# Changing a minibinder against phosphoribosylanthranilate isomerase

The target was N-(5'-phosphoribosyl)anthranilate isomerase from Alicyclobacillus.

Target sequence: MTVRIKICGLRPGDDLSFADSPWVSHVGFVFVPASRRYVAPESVRNMVAQLEGRAEAVGVFAGAGAEAVRAALARSGIRVAQLHGDEGPEVCDALREAGVQVWKSLSVAPSGEDAQALAARIETFAPHVDALLLDAAPPKSAPASVSGGHGRPFDWRVLPTAIGMVRTRTVLPPLWVAGGIHSGNVGDLLSVFEPDGIDVSSGVETGGRKDPRRIQALCNELAVRASCGAARSAQEAEQFVRQHEPRTVTSEEAIP

Starting binder sequence: MDELLEEAGFSPEEQERFRRFVADEASAEERLVFELVDRDPEMREDLRPPAEKLIRKARRRLRR

The predicted pose of the binder on its target:
């Protein structure tokens, strides 16, 4: 039951003390020139070294060719590429053959996403990547400000259905969920679907900058969940001992 | 927790130093991870990634 955190959209000079948190596994730097969060790959090299392995750094790209991705990773000291554009499986394969760890982002409609169509896209990429990241699609009415908006989640209820279809047919890499996640709604996500990790950017910002207090609040929500999970396990252990007696049906057992 | 420390190659003496590091220097979140894993061996696999991160931090600190 370990949900991990990626903090994305860091800039030179940002405070990295949050990387000590046991819940934080990854940090992200945006190497997409059109993004308002863009940073030059060479400008983050010292930050990446400063991490000292506390978290894995990820470079985010959209529309860059494999050679350009590899060059940016070399200049930044990063070993993981997140492909956030329309890159096909062949680009993922080329990078992995070159020794790069590859994540692929898949865009999910904010509402009304077809679970079967989503499952098909997941199946297309699953054998070609080291992780999949399911991200809320931007609204079409706000092109330039989409990445800078206050991120809105997609309807997470599509995930159990879509992932359930895929698991019967293929082995899935680690699954990450992104788009509008913050300490106030992460509990709602986890009540519907438990990803391997969550990717957050705007949900932990104040005034366009990473806010340590919001990052800590998010980490605290995961810590509380881990504590409640332990109590649940103890309660379930007690219930298991009582299996020598009639069982009590709960609403949770009535909703498989 | 002892099993994860043994897997990481900690001697009994190093395991005692690790416990002091957790008591004296670890964050509240890190202590919670330690307590959950130490109290309940079945939580070990659920919390292995954050527990291993804590062990790596302690190893870096204790190598000095």
């Amino acid at each position: 039951m370990t949900v991990r955190i990626k903090i994305c959209g860091l800039r030179p000079g940002d405070d990295l003390s949050f990387a000590d948190s046991p819940w934080v596994s990854h940090v992200g730097f945006v190497f997409v020139p059109a993004s308002r969060r863009y940073v030059a790959p060479e400008s983050v090299r010292n930050m990446v070294a400063q991490l000292e392995g506390r978290a894995e750094a990820v470079g985010v790209f959209a529309g860059a060719g494999a050679e350009a991705v590899r060059a940016a990773l070399a200049r930044s000291g990063i070993r993981v590429a997140q492909l956030h554009g329309d890159e096909g499986p062949e680009v993922c394969d080329a990078l992995r053959e070159a020794g790069v760890q590859v994540w692929k982002s898949l865009s999910v409609a904010p509402s009304g996403e077809d679970a079967q169509a989503l499952a098909a896209r997941i199946e297309t990429f699953a054998p070609h990547v080291d992780a999949l990241l399911l991200d809320a699609a931007p609204p079409k009415s706000a092109p330039a400000s989409v990445s800078g908006g206050h991120g809105r989640p997609f309807d997470w209820r599509v995930l159990p259905t879509a992932i359930g279809m895929v698991r019967t047919r293929t082995v899935l890499p680690p699954l990450w969920v992104a788009g509008g996640i913050h300490s106030g709604n992460v509990g709602d996500l986890l009540s519907v679907f438990e990803p391997d990790g969550i990717d957050v950017s705007s949900g932990v910002e104040t005034g366009g900058r990473k806010d340590p207090r919001r990052i800590q609040a998010l980490c605290n929500e995961l810590a509380v969940r881990a504590s409640c999970g332990a109590a649940r396990s103890a309660q379930e252990a007690e219930q298991f001992v009582r299996q020598h007696e009639p069982r009590t049906v709960t609403s949770e057992e009535a909703i498989p | 927790m002892d099993e994860l420390l043994e897997e990481a190659g900690f001697s009994p003496e190093e395991q005692e130093r690790f416990r002091r590091f957790v008591a004296d220097e670890a964050s509240a979140e890190e202590r919670l991870v330690f307590e959950l894993v130490d109290r309940d061996p079945e939580m070990r696999e659920d919390l292995r990634p954050p527990a291993e991160k804590l062990i790596r931090k302690a190893r870096r600190r204790l190598r000095r």

All structures and effects on binding described here were computed, and none was measured.

1. With asparagine in place of the binder's Val33, predicted affinity decreased. The valine, on helix 3, had rested against target Pro22 and Trp23, and the variant could not be placed reliably on the target. A polar amide was probably a poor partner for those largely nonpolar rings.

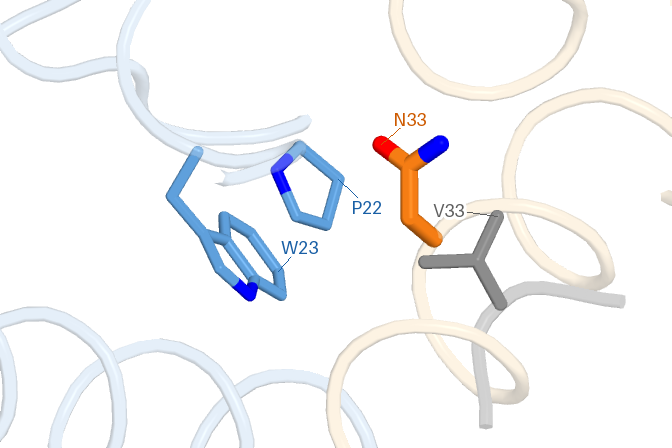
Asparagine in place of Val33 beside target Pro22 and Trp23, with the old side chain gray, the new one orange and target residues blue. Throughout, dashed lines are the polar contacts of just the one model drawn; the text goes by what most predictions agree on, which may be fewer bonds.

2. Leucine in place of Glu29, also on helix 3, left predicted affinity about the same, and the parent was retained. Glutamate had hydrogen-bonded to target Ser21 and Gln216 and touched Pro22. Leucine kept Pro22 and reached Trp23 and Cys219, while binder Leu47 lost contact with Trp23. New nonpolar packing may have offset the losses.

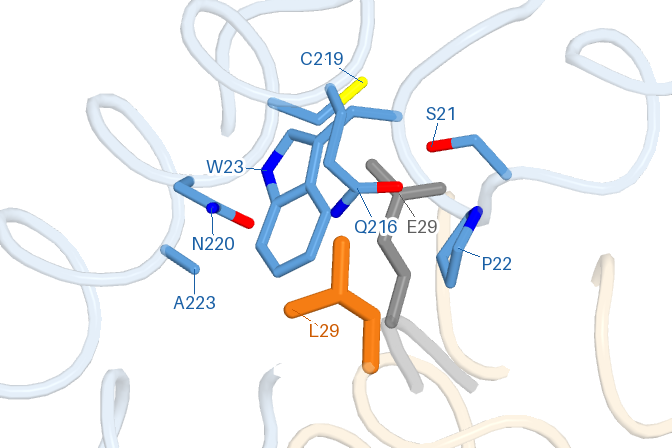
Leucine in place of Glu29, near target Ser21, Pro22, Trp23, Gln216 and Cys219.

3. Alanine in place of Glu29, together with proline in place of Leu47, was disfavored by the calculation. No dependable binding position emerged. Alanine could not supply glutamate's hydrogen bonds to target Ser21 and Gln216, and proline may have distorted the loop where leucine met target Trp23. Either change could have been responsible.

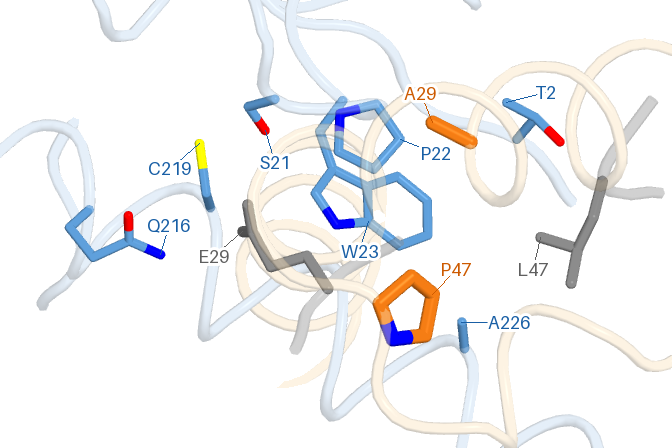
Alanine in place of Glu29 and proline in place of Leu47, overlaid on the parent's pose near target Ser21, Trp23 and Gln216.

4. Valine in place of Lys53 made the design less likely to bind, by the model. From helix 5, lysine had hydrogen-bonded to the target backbone at Ala19, Ser21, Val24 and Arg54. Valine's short side chain had no donor to offer, which may explain why the variant's placement was uncertain.

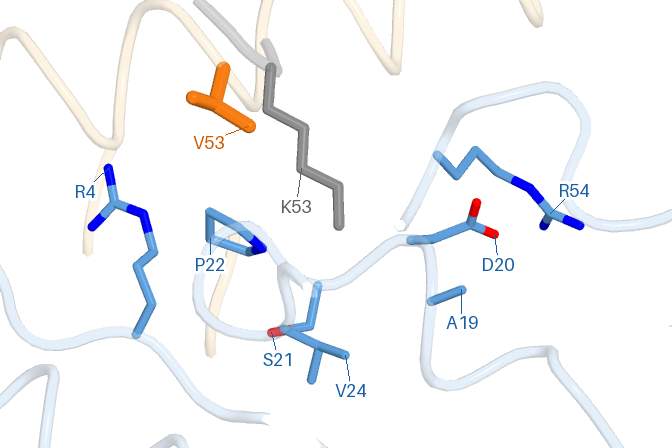
Valine in place of Lys53, with target Ala19, Ser21, Val24 and Arg54.

5. The modelled interface deteriorated with serine in place of Glu30. This helix 3 glutamate had lain against target Pro22, and without it the model found no convincing arrangement. Serine was perhaps too short to cover the proline ring.

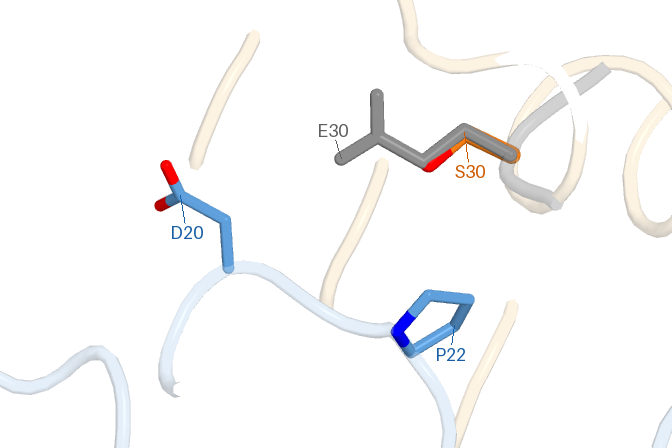
Serine in place of Glu30, overlaid on the parent's pose beside target Asp20 and Pro22.

6. Serine in place of Asp46 increased predicted affinity, and this variant became the parent. The loop aspartate had touched target Met1 and hydrogen-bonded to its backbone. Serine gave up both interactions but kept the backbone hydrogen bond to target Thr2, while binder Glu35 picked up a contact with target His244. These contacts did not clearly explain the gain.

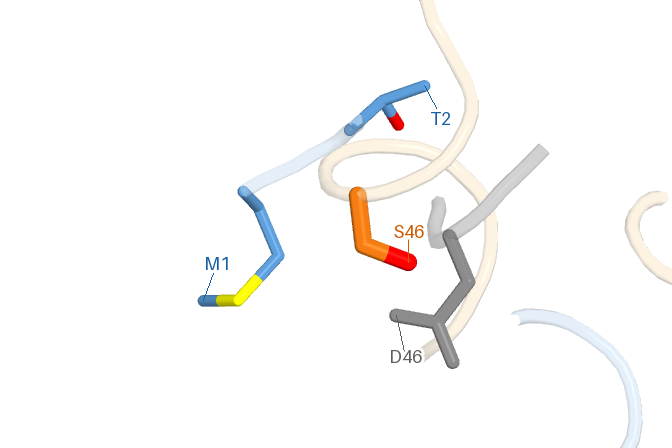
Serine in place of Asp46, next to target Met1 and Thr2.

7. With aspartate in place of Glu29, the modelled interface improved greatly, and the change was carried forward. The shorter acid lost the hydrogen bond to target Ser21, kept the one to Gln216, and lay against Trp23 as well as Pro22. Binder Val33 and Leu47 gained contacts with target Trp23 and Thr2, respectively, while binder Leu32 and Glu35 left the target's Phe240 and His244 patch. A shorter reach to Gln216 may have seated helix 3 better around Trp23.

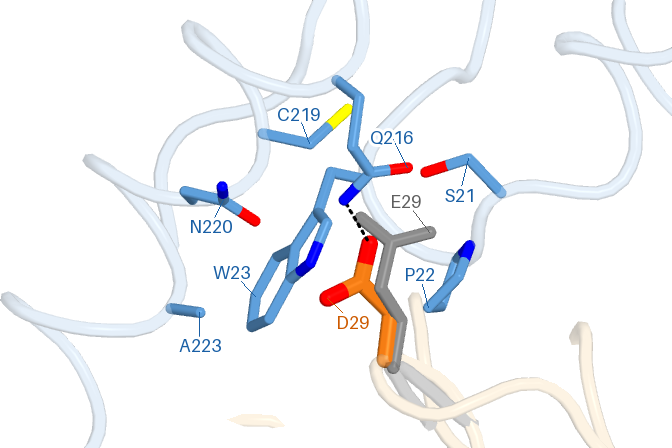
Aspartate in place of Glu29, among target Ser21, Pro22, Trp23 and Gln216.

8. Threonine in place of Ser46 and phenylalanine in place of Pro49 were jointly favored by the calculation, and both passed into the parent. Threonine preserved the backbone-to-backbone hydrogen bond with target Thr2. On helix 5, proline had touched target Met1, whereas phenylalanine spread across Arg4, Val24 and Ser25. Binder Lys53 also traded contact with target Asp20 for Pro22. Broader packing may have helped, but neither change was tested alone.

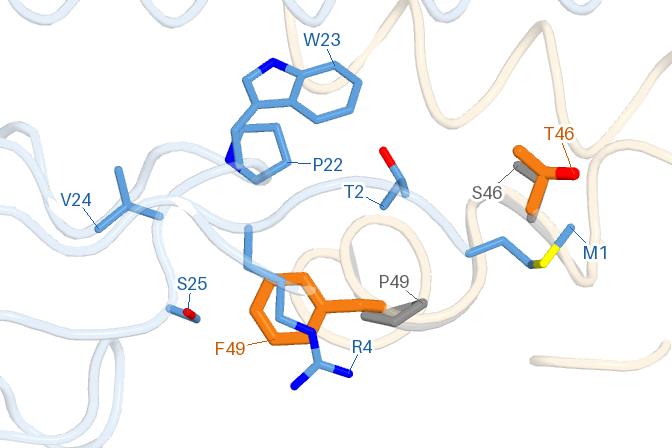
Threonine in place of Ser46 and phenylalanine in place of Pro49, with target Met1, Thr2, Arg4, Val24 and Ser25.

9. Glutamate in place of Asp24 made no appreciable difference to predicted affinity and was not kept. Neither acid at this helix 2 position of the binder made lasting contact with the target, so the extra length presumably had little to act on.

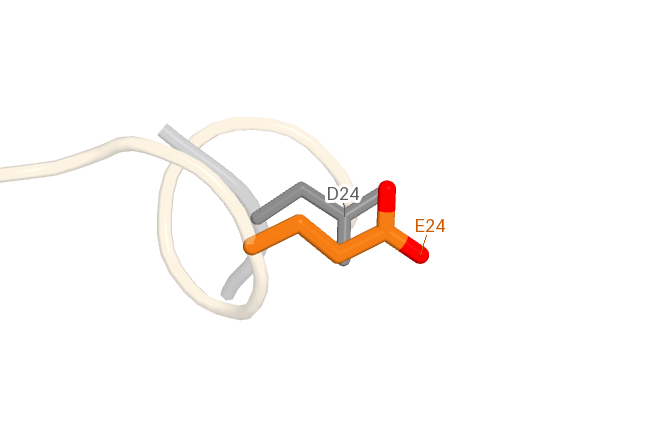
Glutamate in place of binder Asp24, with no target residue near enough to draw.

10. Combining glutamate in place of Asp24 with leucine in place of Asp29 decreased predicted affinity. Binder position 24 again made no persistent contact. In this parent, Asp29 hydrogen-bonded to target Trp23 and Gln216, while leucine only touched Pro22 and Cys219. Binder Leu32 shifted from target Ala223 to Phe240, Val241 and His244, and binder Val33 and Leu36 lost target Pro22 and Ala226, respectively. Since the change at 24 had been neutral alone, leucine was the likelier cause: it had matched glutamate earlier, but apparently could not match aspartate.

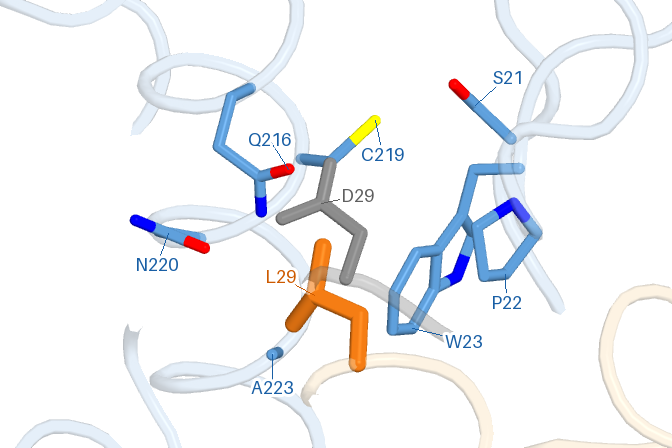
Leucine in place of Asp29, near target Pro22, Trp23, Gln216 and Cys219.

11. A variant with alanine in place of Leu36 was less likely to bind, by the model. Leucine had extended from helix 3 to Ala226 on a target helix, whereas alanine made no consistent contact. The small target residue seemed to need a longer partner to bridge the gap.

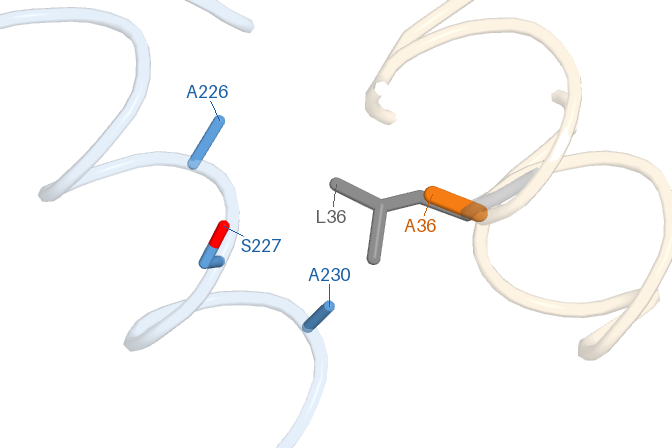
Alanine in place of Leu36, with target Ala226, Ser227 and Ala230.

12. Aspartate in place of Lys53 decreased predicted affinity sharply. Lysine's hydrogen bonds to the target backbone gave way to a complex that could not be modelled with confidence. Backbone carbonyl oxygens that suited a positively charged donor would probably have repelled a carboxylate.

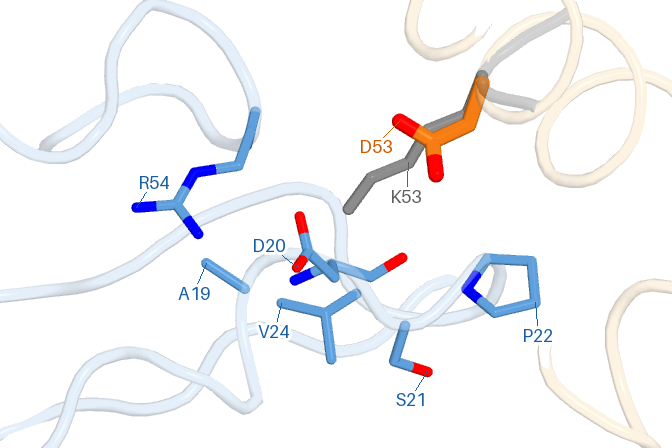
Aspartate in place of Lys53, overlaid on the parent's pose among target Ala19, Ser21, Val24 and Arg54.

13. The calculation rated leucine in place of Phe49 about level with the parent, so phenylalanine stayed. Leucine kept target Arg4 but exchanged Val24 and Ser25 for Met1. Nearby, binder Arg48 reached target Met1, binder Pro50 reached target Arg4, and binder Lys53 swapped target Pro22 for Asp20. This edge of the site appeared to accept more than one way of packing.

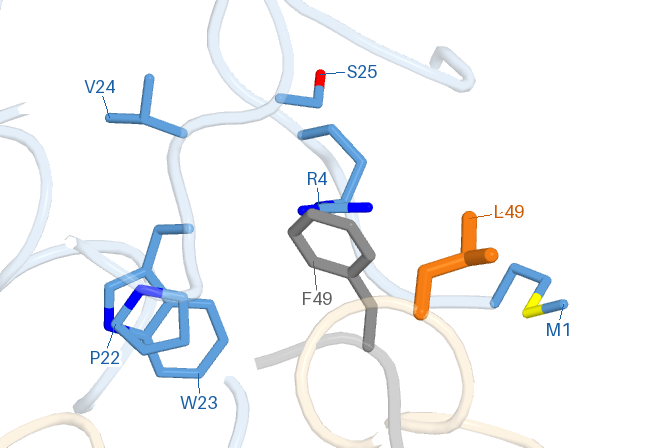
Leucine in place of Phe49, beside target Met1, Arg4, Val24 and Ser25.

14. Tyrosine in place of Lys53 was strongly disfavored by the calculation. The variant had no well-defined position on the target. Although tyrosine could donate a hydrogen bond, its rigid, uncharged ring was probably a poor fit for the backbone site that had held lysine's tip.

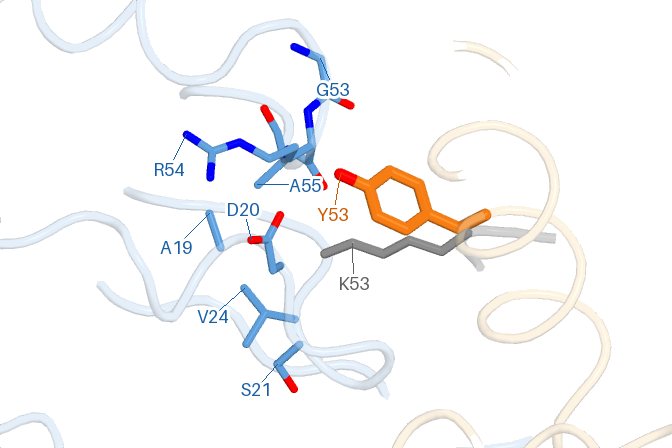
Tyrosine in place of Lys53, overlaid on the parent's pose near target Ala19, Ser21, Val24, Gly53 and Arg54.

15. With asparagine in place of Lys53, the modelled interface deteriorated severely. Asparagine hydrogen-bonded to the target backbone at Ser21, Pro22 and Val24, but lacked lysine's bonds to Ala19 and Arg54. Binder Thr46 also lost its bond to target Thr2. New contacts from binder Leu32, Phe49 and Lys57 to target Phe240, Trp23 and Asp20, respectively, did not compensate. This suggested that lysine's reach or charge mattered alongside its hydrogen bonding.

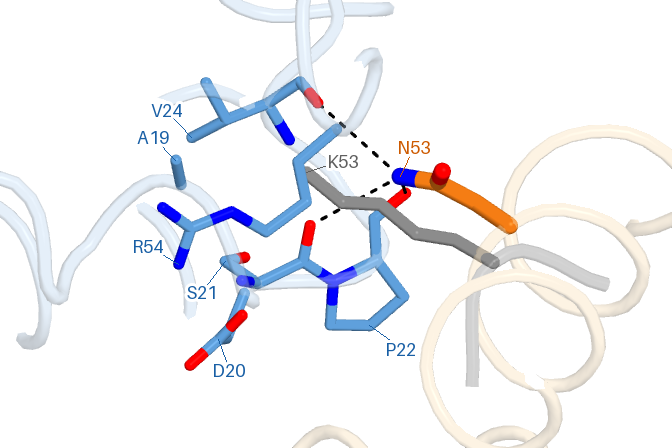
Asparagine in place of Lys53, with target Ala19, Ser21, Pro22, Val24 and Arg54.

16. Leucine in place of Lys53 left the design far less likely to bind, by the model. No trustworthy complex was obtained. Leucine might have imitated the hydrocarbon stem that lay along target Ser21, Pro22 and Arg54, but it had no charged tip to engage the backbone.

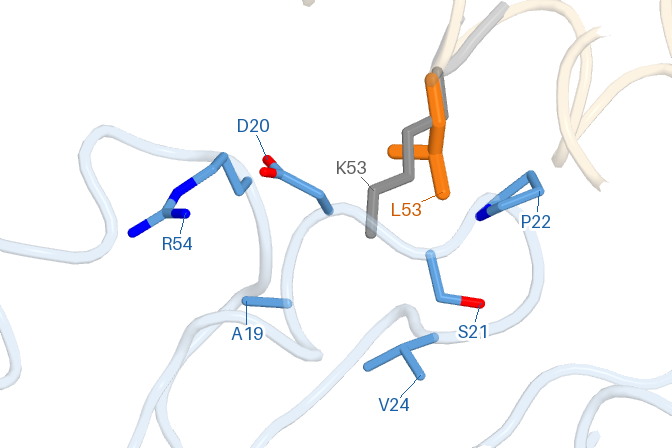
Leucine in place of Lys53, overlaid on the parent's pose beside target Ser21, Pro22 and Arg54.

The best design overall was variant 8, carrying aspartate in place of Glu29, threonine in place of Asp46 and phenylalanine in place of Pro49. Its predicted affinity was far above that of the starting binder, and its interface was modelled with confidence.

Final binder sequence: MDELLEEAGFSPEEQERFRRFVADEASADERLVFELVDRDPEMRETLRFPAEKLIRKARRRLRR

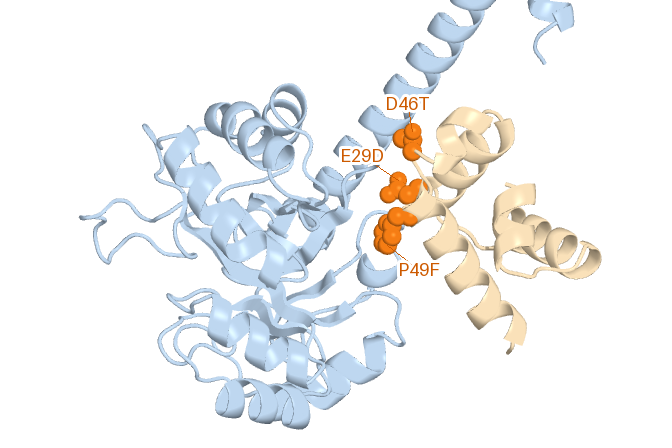
The whole final complex, with the target pale blue, the binder pale orange and the side chains that differ from the start as orange spheres.

The predictions favored a binder gathered around the target loop from Ser21 to Ser25. Above all, they favored lysine at binder position 53, long and positively charged, bonding to the target backbone at Ala19, Ser21, Val24 and Arg54. Acidic, amide, aromatic and aliphatic replacements all fared worse. At binder position 29, a short acid bonding to target Gln216 beside Trp23 was preferred to glutamate and, apparently, to leucine.

Around these polar anchors, the calculation favored side chains that covered nonpolar surface: binder Val33 on target Pro22 and Trp23, Glu30 on target Pro22, and Leu36 on target Ala226. It preferred serine to aspartate at binder position 46, whose backbone bonded to target Thr2, and preferred threonine there still more when paired with a bulky nonpolar residue at 49, either phenylalanine or leucine. The changes to avoid, by these predictions, were replacing Lys53, putting a polar amide at 33, trimming 30 or 36 to a small side chain, and combining alanine at 29 with proline at 47.